An isoleucine sits in a strand just after two consecutive glycines, a greasy spot on a face otherwise rich in charged and polar side chains. That face belongs to the target, UPF0311 protein ASR47_100672 from Burkholderiales.

Target sequence: MIATKHLFDLTLRLGALVSLGPLAVGERRVAGIDGGILEGPQLRGQLLSGSDTQLLRADGVLEIDAAYVVRLEHGELLRIVNQGYRHGPAEVMARLASGEAVAPSEYFFRTVMRFETSAPALAWLNGAIAVAQAERQGGSVVLHAWQVL

Starting binder, a 73-residue minibinder: NDEDLDKDDEEDRKFFEKFFEKDFKRLLRKAKKSDGSDSEADFLGSLEKRKKNFEEAFEDFLKAKRRRKRRRQ

Modelled complex:
Amino acid sequence: MIATKHLFDLTLRLGALVSLGPLAVGERRVAGIDGGILEGPQLRGQLLSGSDTQLLRADGVLEIDAAYVVRLEHGELLRIVNQGYRHGPAEVMARLASGEAVAPSEYFFRTVMRFETSAPALAWLNGAIAVAQAERQGGSVVLHAWQVL
Amino acid sequence: NDEDLDKDDEEDRKFFEKFFEKDFKRLLRKAKKSDGSDSEADFLGSLEKRKKNFEEAFEDFLKAKRRRKRRRQ
């Protein structure tokens, strides 16, 4: 069994969604991120910048390809690369798209995170992998990140 | 209880507001180097938008935190 430990929750306020229209591989769209709060047992900070370069595939899977830069409470900078998938029954996805509240158990939204930092006290993050349970909440996405041990 | 949740939320608010204020002051000092030109006014306008976005993100953070606590109970 793979052991995990809670790393942080990351709350991201979504900004403008810009679609590049249909491509051969699917609909490319870039979601802006207007702000964010990172909070966990060992880490607290706020978003400096971020975006999600999404791909909506013909089979209905949304591919997540995001990167964030967070400043942590002692001034450290942390880059987070967050990649994964969101999918579910078509009627559930339509409810999400309309802004309706949908329980996280009704759909799949999971990602893998990697980290980069030059802060000496956080160097252990440079070799860490986290998995995240993600959920849509109003105008935000909440990522519950768990470090793989 | 609700009073304990309110105190916890206010502690988080104080922390993140102080943290944001430090970044805001850092960015404001950079704007002052531009001598109060029209570009400084545009820069300060973008800082006001950044502050508003922070406040909205923080409110969403509080909502998520309260939902997480309810699910554990």
């Amino acid at each position: 069994m793979i052991a995990t430990k809670h790393l942080f929750d990351l709350t991201l306020r979504l900004g403008a969604l810009v679609s590049l229209g249909p491509l051969a591989v699917g609909e490319r769209r870039v979601a802006g991120i207007d702000g964010g709060i990172l909070e966990g047992p060992q880490l607290r900070g706020q978003l400096l910048s971020g975006s999600d370069t999404q791909l909506l595939r013909a089979d209905g899977v949304l591919e997540i390809d995001a990167a964030y830069v967070v400043r942590l409470e002692h001034g450290e900078l942390l880059r987070i690369v967050n990649q994964g998938y969101r999918h579910g029954p078509a009627e559930v996805m339509a409810r999400l798209a309309s802004g309706e509240a949908v329980a996280p158990s009704e759909y799949f939204f999971r990602t893998v995170m990697r980290f980069e930092t030059s802060a000496p006290a956080l160097a252990w993050l440079n070799g860490a992998i986290a998995v995240a349970q993600a959920e849509r909440q109003g105008g935000s996405v909440v990522l519950h990140a768990w470090q793989v041990l | 209880n609700d009073e304990d949740l309110d105190k916890d939320d206010e502690e988080d608010r104080k922390f993140f507001e102080k943290f944001f204020e430090k970044d805001f002051k850092r960015l404001l000092r950079k704007a002052k180097k531009s001598d109060g030109s029209d570009s400084e006014a545009d820069f300060l306008g973008s800082l006001e938008k950044r502050k508003k976005n922070f406040e909205e993100a923080f409110e969403d953070f509080l909502k998520a935190k309260r939902r997480r606590k309810r699910r554990r109970q």

Every structure and outcome here was computed with a structural model, so the effects are plausible predictions that no experiment has checked. Each round modified the parent, the best design up to then, and was compared with it.

## Round 1: positions 26 and 60

Methionine went in place of binder Arg26, and glycine in place of Asp60. The starting design had no reliable placement on the target, so neither old residue had assignable contacts. Predicted binding was weaker, and the pair was dropped. The variant was also unplaced, leaving the cause unclear, though glycine generally destabilizes helices.

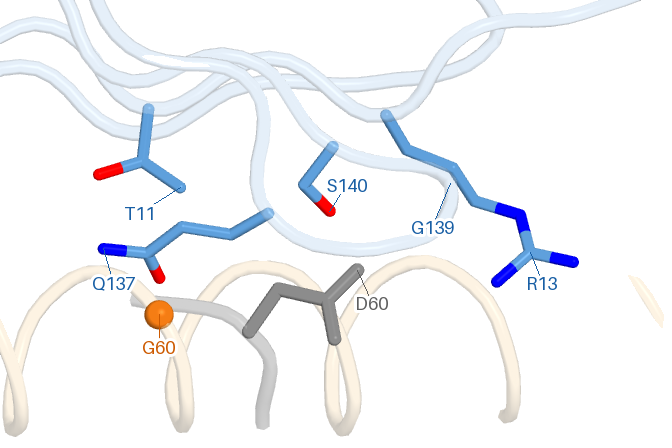
Glycine in place of binder Asp60 near target Arg13 and Ser140, with the old side chain gray, the new residue orange and the target blue. Only one of the repeated predictions is pictured each time, with dashes for its possible hydrogen bonds; the text goes by what most predictions agree on, which may be fewer bonds.

## Round 2: position 64

Arginine was tried in place of Ala64, in the second helix of the still unplaced binder. Predicted binding weakened, so alanine stayed. No trustworthy pose emerged to explain why.

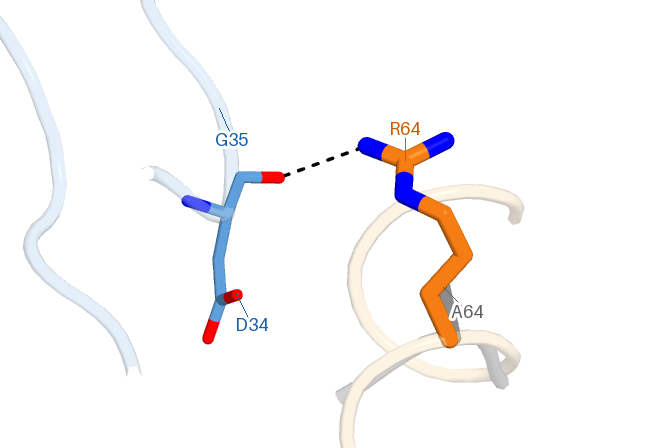
Arginine in place of binder Ala64 by target Asp34 and Gly35, with the old binder overlaid on the new pose.

## Round 3: position 61

The binder took arginine in place of Phe61, whose partners were likewise unknown. Predicted binding was about the same, and the parent stood. Arg61 did lie against target Thr11 and form a salt bridge with Glu39, but those contacts brought no evident advantage.

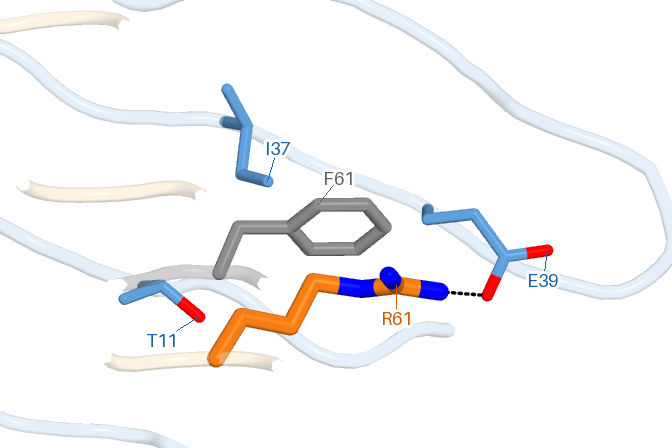
Arginine in place of binder Phe61, with target Thr11, Ile37 and Glu39.

## Round 4: position 19

In the first helix, methionine was put in place of Phe19, which had no defined contacts. Predicted binding became much stronger, and this design became the parent. It now had a credible pose, with Met19 resting on target Gly45, Gln46 and Glu73. A flexible, unbranched chain probably fitted this patch more easily than a rigid ring.

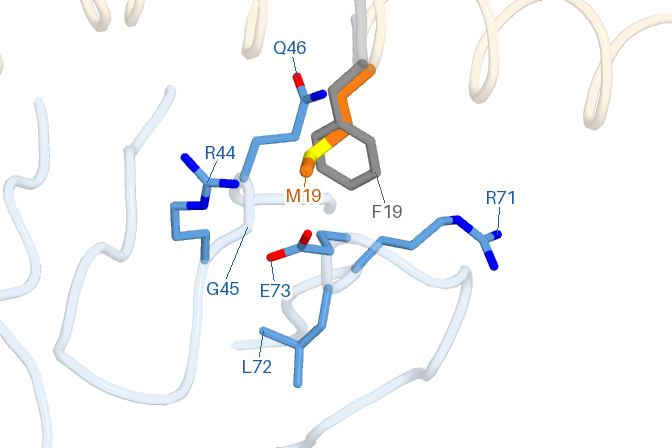
Methionine in place of binder Phe19, with target Gly45, Gln46 and Glu73.

## Round 5: positions 20 and 58

Tyrosine in place of binder Phe20 came with leucine in place of Phe58. The old rings had only grazed target Gln46 and Ile37, respectively. The pair gave stronger predicted binding and was carried forward. Both new residues remained marginal contacts, while binder Lys65 gained a salt bridge to target Glu39. The benefit may have been indirect, through how the helices sat together.

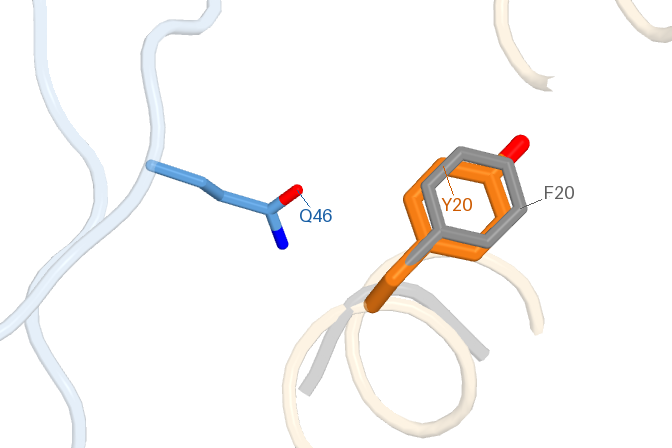
Tyrosine in place of binder Phe20, beside target Gln46.

## Round 6: position 20

Phenylalanine returned in place of binder Tyr20, which had brushed target Gln46. Predicted binding hardly changed, and the parent kept tyrosine. Phe20 packed more fully against Gln46. Since the hydroxyl appeared dispensable, Leu58 was the likelier source of the previous gain.

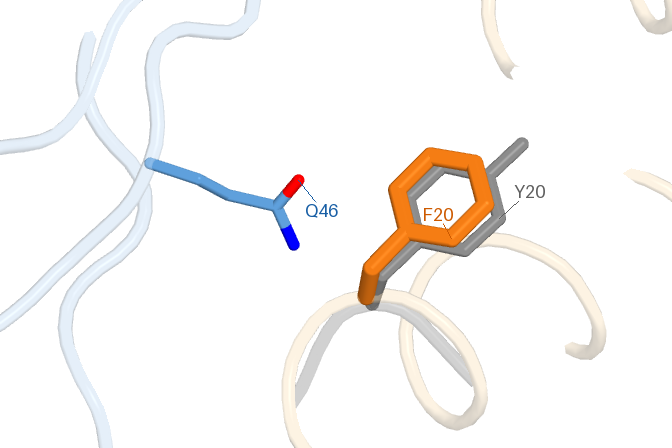
Phenylalanine in place of binder Tyr20, beside target Gln46.

## Round 7: positions 23 and 71

Alanine went in place of binder Asp23, and phenylalanine in place of binder Arg71. Asp23 had formed a salt bridge with the target's own Arg71, and the binder's Arg71 another with target Glu135. Predicted binding was far weaker, and both substitutions were discarded. The model could no longer place the binder reliably. Removing two widely separated charge pairs was a plausible cause, though their shares could not be distinguished.

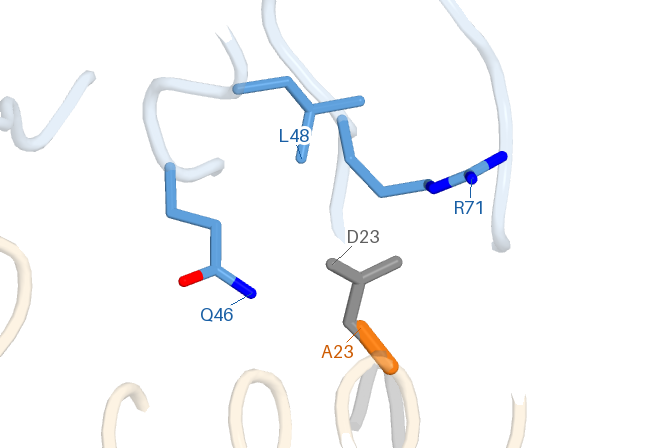
Alanine in place of binder Asp23, overlaid on the parent's pose near target Gln46, Leu48 and Arg71.

## Round 8: position 61

Leucine was tested in place of binder Phe61, which covered target Thr11, Ile37 and Glu39. The result was much weaker predicted binding, so phenylalanine remained. Leu61 kept those partners and added Asp9. Elsewhere, binder Ala57 shifted from target Gly35 toward Arg13 and Ile37, Leu58 settled on Ile37, and binder Arg71 lost its bridge to Glu135. In this pose, the broad ring may have been holding the second helix in position.

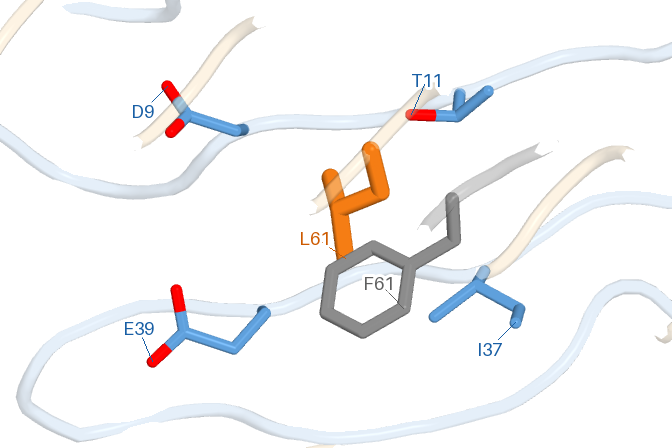
Leucine in place of binder Phe61, with target Asp9, Thr11, Ile37 and Glu39.

## Round 9: positions 16 and 64

This round combined serine in place of binder Phe16 with phenylalanine in place of Ala64. Phe16 had lain across target Ile37, Glu39, Arg44 and Gly45, while Ala64 skimmed Thr11, Gln137 and Val142. Predicted binding turned far weaker, and neither was kept. No dependable pose remained. Serine could have left a gap, the new ring could have crowded the target, or both.

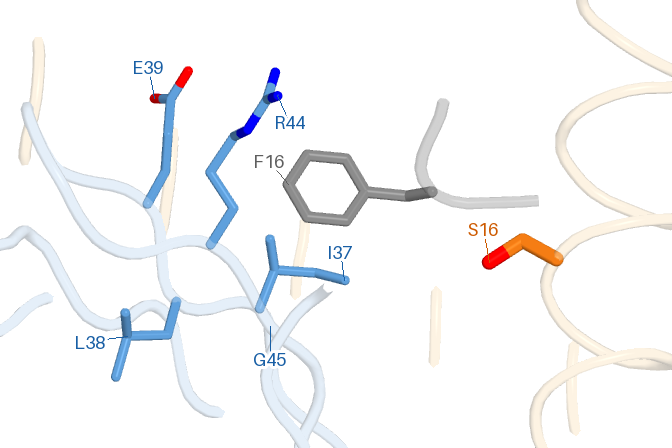
Serine in place of binder Phe16, overlaid on the parent's pose at target Ile37, Glu39, Arg44 and Gly45.

## Round 10: positions 19 and 50

Tyrosine in place of binder Met19 accompanied isoleucine in place of Arg50. In this parent, Met19 touched target Arg44, Gly45 and Glu73, and Arg50 just reached Leu48. With much weaker predicted binding, the variant was set aside. Its placement was uncertain too. That fitted the earlier hint that rings sat poorly at position 19, although Ile50 may have contributed.

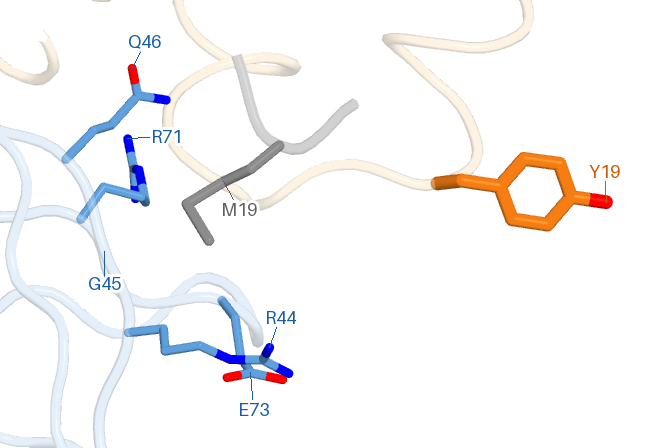
Tyrosine in place of binder Met19, overlaid on the parent's pose near target Arg44, Gly45 and Glu73.

## Round 11: position 19

Leucine went in place of binder Met19, the neighbor of target Arg44, Gly45 and Glu73. Predicted binding held level, and methionine was retained. Leu19 still met Gly45 and Glu73, and binder Phe54 gained contact with target Gln46. The patch seemed to accept either medium-sized, nonaromatic hydrophobic chain.

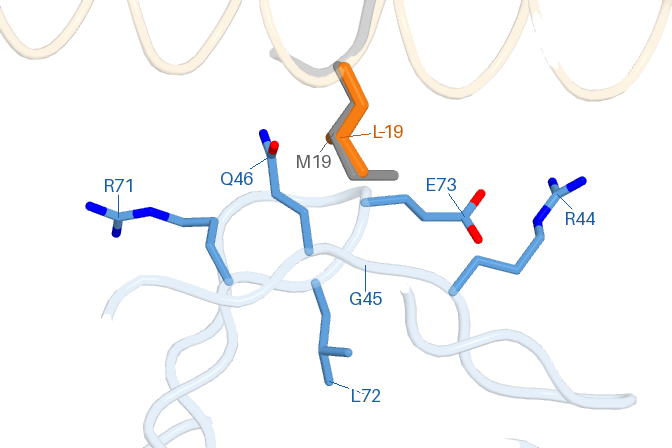
Leucine in place of binder Met19, with target Arg44, Gly45 and Glu73.

## Round 12: position 57

Aspartate was introduced in place of binder Ala57, which sat against target Gly35 and Gly36. Predicted binding came out far weaker, and alanine stayed. Yet Asp57 formed a salt bridge with target Arg13, hydrogen-bonded to the Gly36 backbone and touched Gly35 and Ile37. Meanwhile, binder Asp60 lost its bridge to Arg13, and Asn53 moved from target Asp34 to Arg13. Fitting a larger, charged group against the glycines probably cost more than the new bonds repaid.

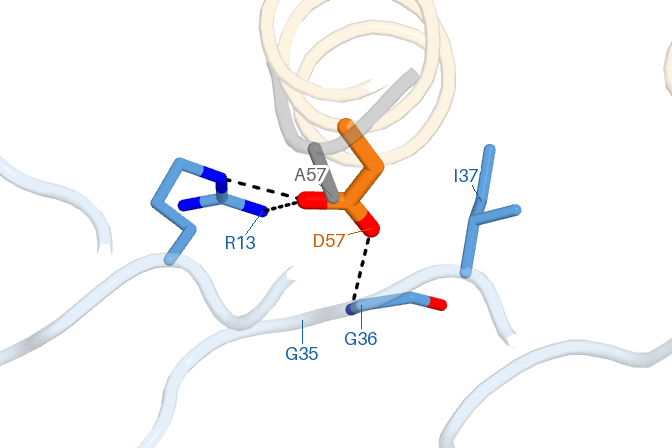
Aspartate in place of binder Ala57, with target Arg13, Gly35, Gly36 and Ile37.

## Round 13: position 50

The binder received phenylalanine in place of Arg50, a glancing contact of target Leu48. Predicted binding was weaker, so the parent was unchanged. The ring only grazed target Gln46, and such slight contacts did not explain the loss.

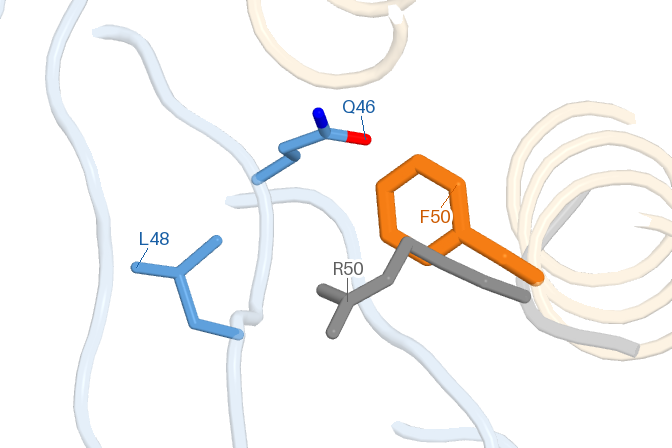
Phenylalanine in place of binder Arg50, near target Gln46 and Leu48.

## Round 14: positions 16 and 50

Leucine in place of binder Phe16 was paired with alanine in place of Arg50. The ring had spanned target Ile37, Glu39, Arg44 and Gly45, and the arginine had skirted Leu48. Far weaker predicted binding ruled the pair out. The pose became unreliable. Leucine may have been too small for the patch, but replacing Arg50 alone had already carried a cost.

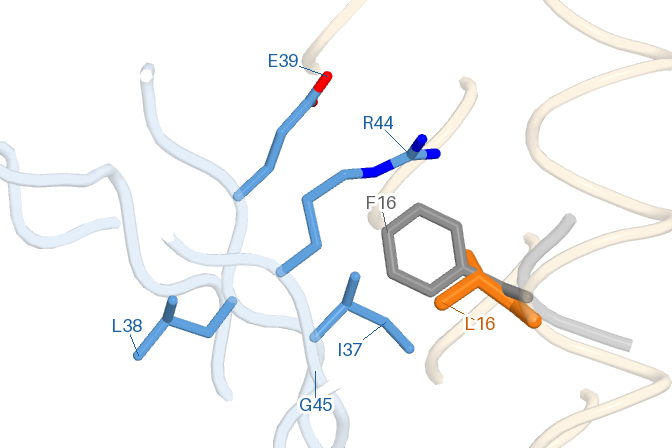
Leucine in place of binder Phe16, with target Ile37, Glu39, Arg44 and Gly45.

## Round 15: position 60

Serine was tried in place of binder Asp60, which formed a salt bridge with target Arg13 and a hydrogen bond with Ser140. Predicted binding was essentially unchanged, and aspartate remained. Ser60 preserved only the hydrogen bond, suggesting that this salt bridge was expendable, and that its loss alone was unlikely to explain round 12.

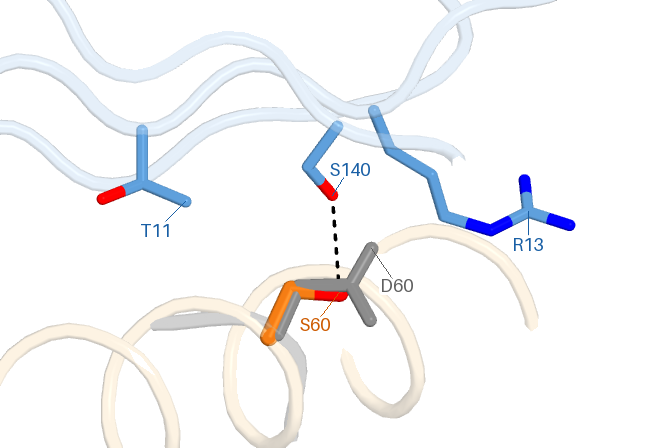
Serine in place of binder Asp60, with target Thr11, Arg13 and Ser140.

## Round 16: positions 16 and 53

The substitutions were tryptophan in place of binder Phe16 and aspartate in place of Asn53. Phe16 had covered target Ile37, Glu39, Arg44 and Gly45, and Asn53 had hydrogen-bonded to the backbone of target Asp34. Together they made predicted binding weaker and were not adopted. Trp16 covered a similar patch, exchanging Glu39 for Gln46. Asp53 lost the hydrogen bond and put a negative charge beside Asp34. Repulsion was a plausible cause, but the larger ring could have shared the blame.

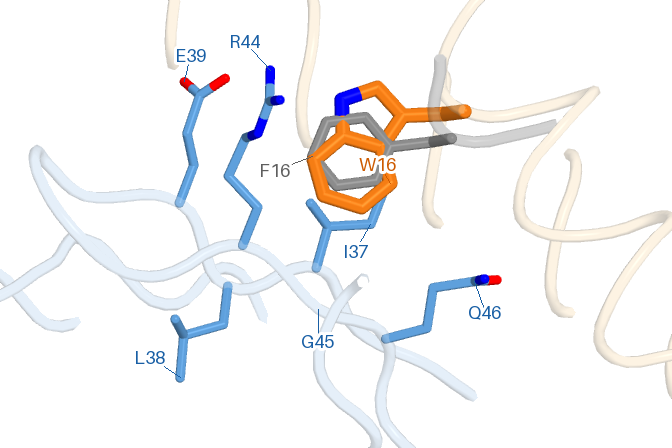
Tryptophan in place of binder Phe16, with target Ile37, Glu39, Arg44, Gly45 and Gln46.

## Round 17: position 23

Glutamate went in place of binder Asp23, the salt-bridge partner of target Arg71. Predicted binding grew stronger, making this the new parent. Glu23 kept the bridge and also leaned on target Leu48. Its extra methylene likely supplied both reach and nonpolar contact, and glutamate generally suits helices better than aspartate.

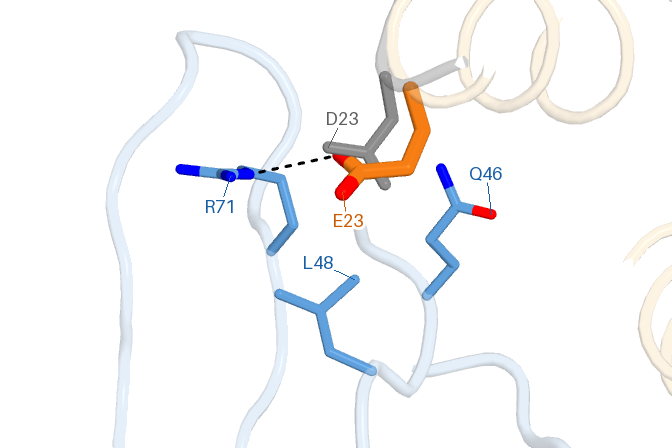
Glutamate in place of binder Asp23, with target Gln46, Leu48 and Arg71.

## Round 18: positions 15 and 67

Asparagine in place of binder Phe15 came with glutamine in place of Arg67. Phe15 had rested on target Arg44 and Glu73, and Arg67 had hydrogen-bonded to target Gln137. Predicted binding was much weaker, and the parent stood. The new residues scarcely reached Arg44 and Gln137, respectively, and binder Lys65 lost its bridge to target Glu39. Shortening contacts on both helices probably loosened the interface, though neither substitution was tested alone.

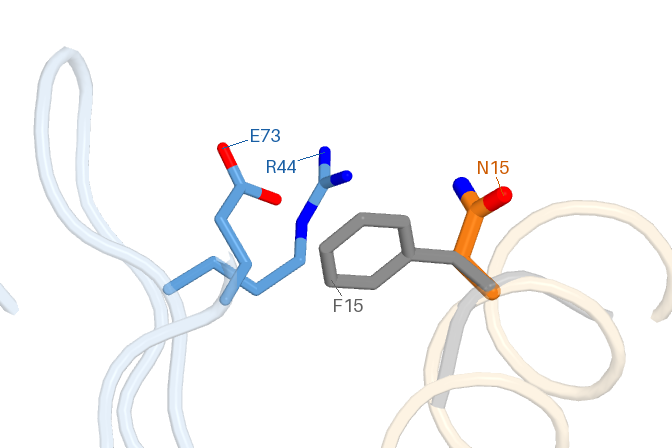
Asparagine in place of binder Phe15, with target Arg44 and Glu73.

## What the predictions favor

The best design came from round 17, carrying Met19, Tyr20, Glu23 and Leu58. It had a confidently modelled interface and far stronger predicted binding than the start.

Final sequence: NDEDLDKDDEEDRKFFEKMYEKEFKRLLRKAKKSDGSDSEADFLGSLEKRKKNFEEALEDFLKAKRRRKRRRQ

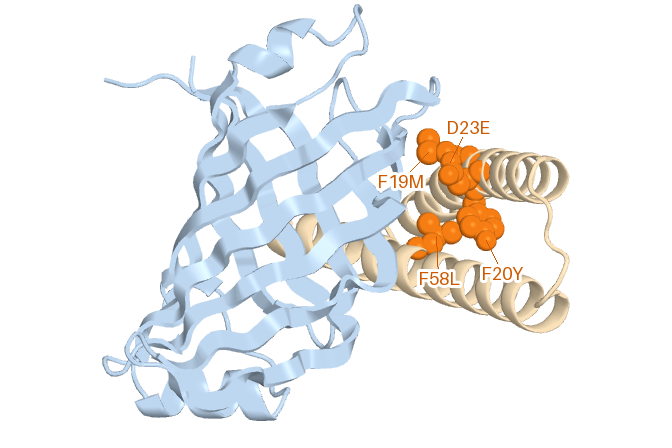
The final complex, with the target pale blue, the binder pale orange and side chains that differ from the start as orange spheres.

On the binder's first helix, the predictions favored methionine or leucine at 19, over target Gly45 and Glu73, and glutamate at 23, reaching target Leu48 and Arg71. Phenylalanines at 15 and 16 covered the surface around target Arg44, though their replacements were tested only in pairs.

On the second helix, they favored phenylalanine at 61 over target Ile37, a small alanine at 57 against the glycine pair, and probably leucine at 58. Polar contacts completed the interface: binder Asn53 with target Asp34, Glu56 and Asp60 with Arg13, Lys65 with Glu39, Arg67 with Gln137, Arg68 with Asp9, and binder Arg71 with Glu135. Their individual worth was mostly untested, and position 60 tolerated serine.

The predictions argued against rings at binder positions 19 and 50, aspartate at 57 and leucine at 61, and more tentatively against bulk at 64 or an acid at 53. On this target, a side chain's fit appeared to matter more than an added salt bridge.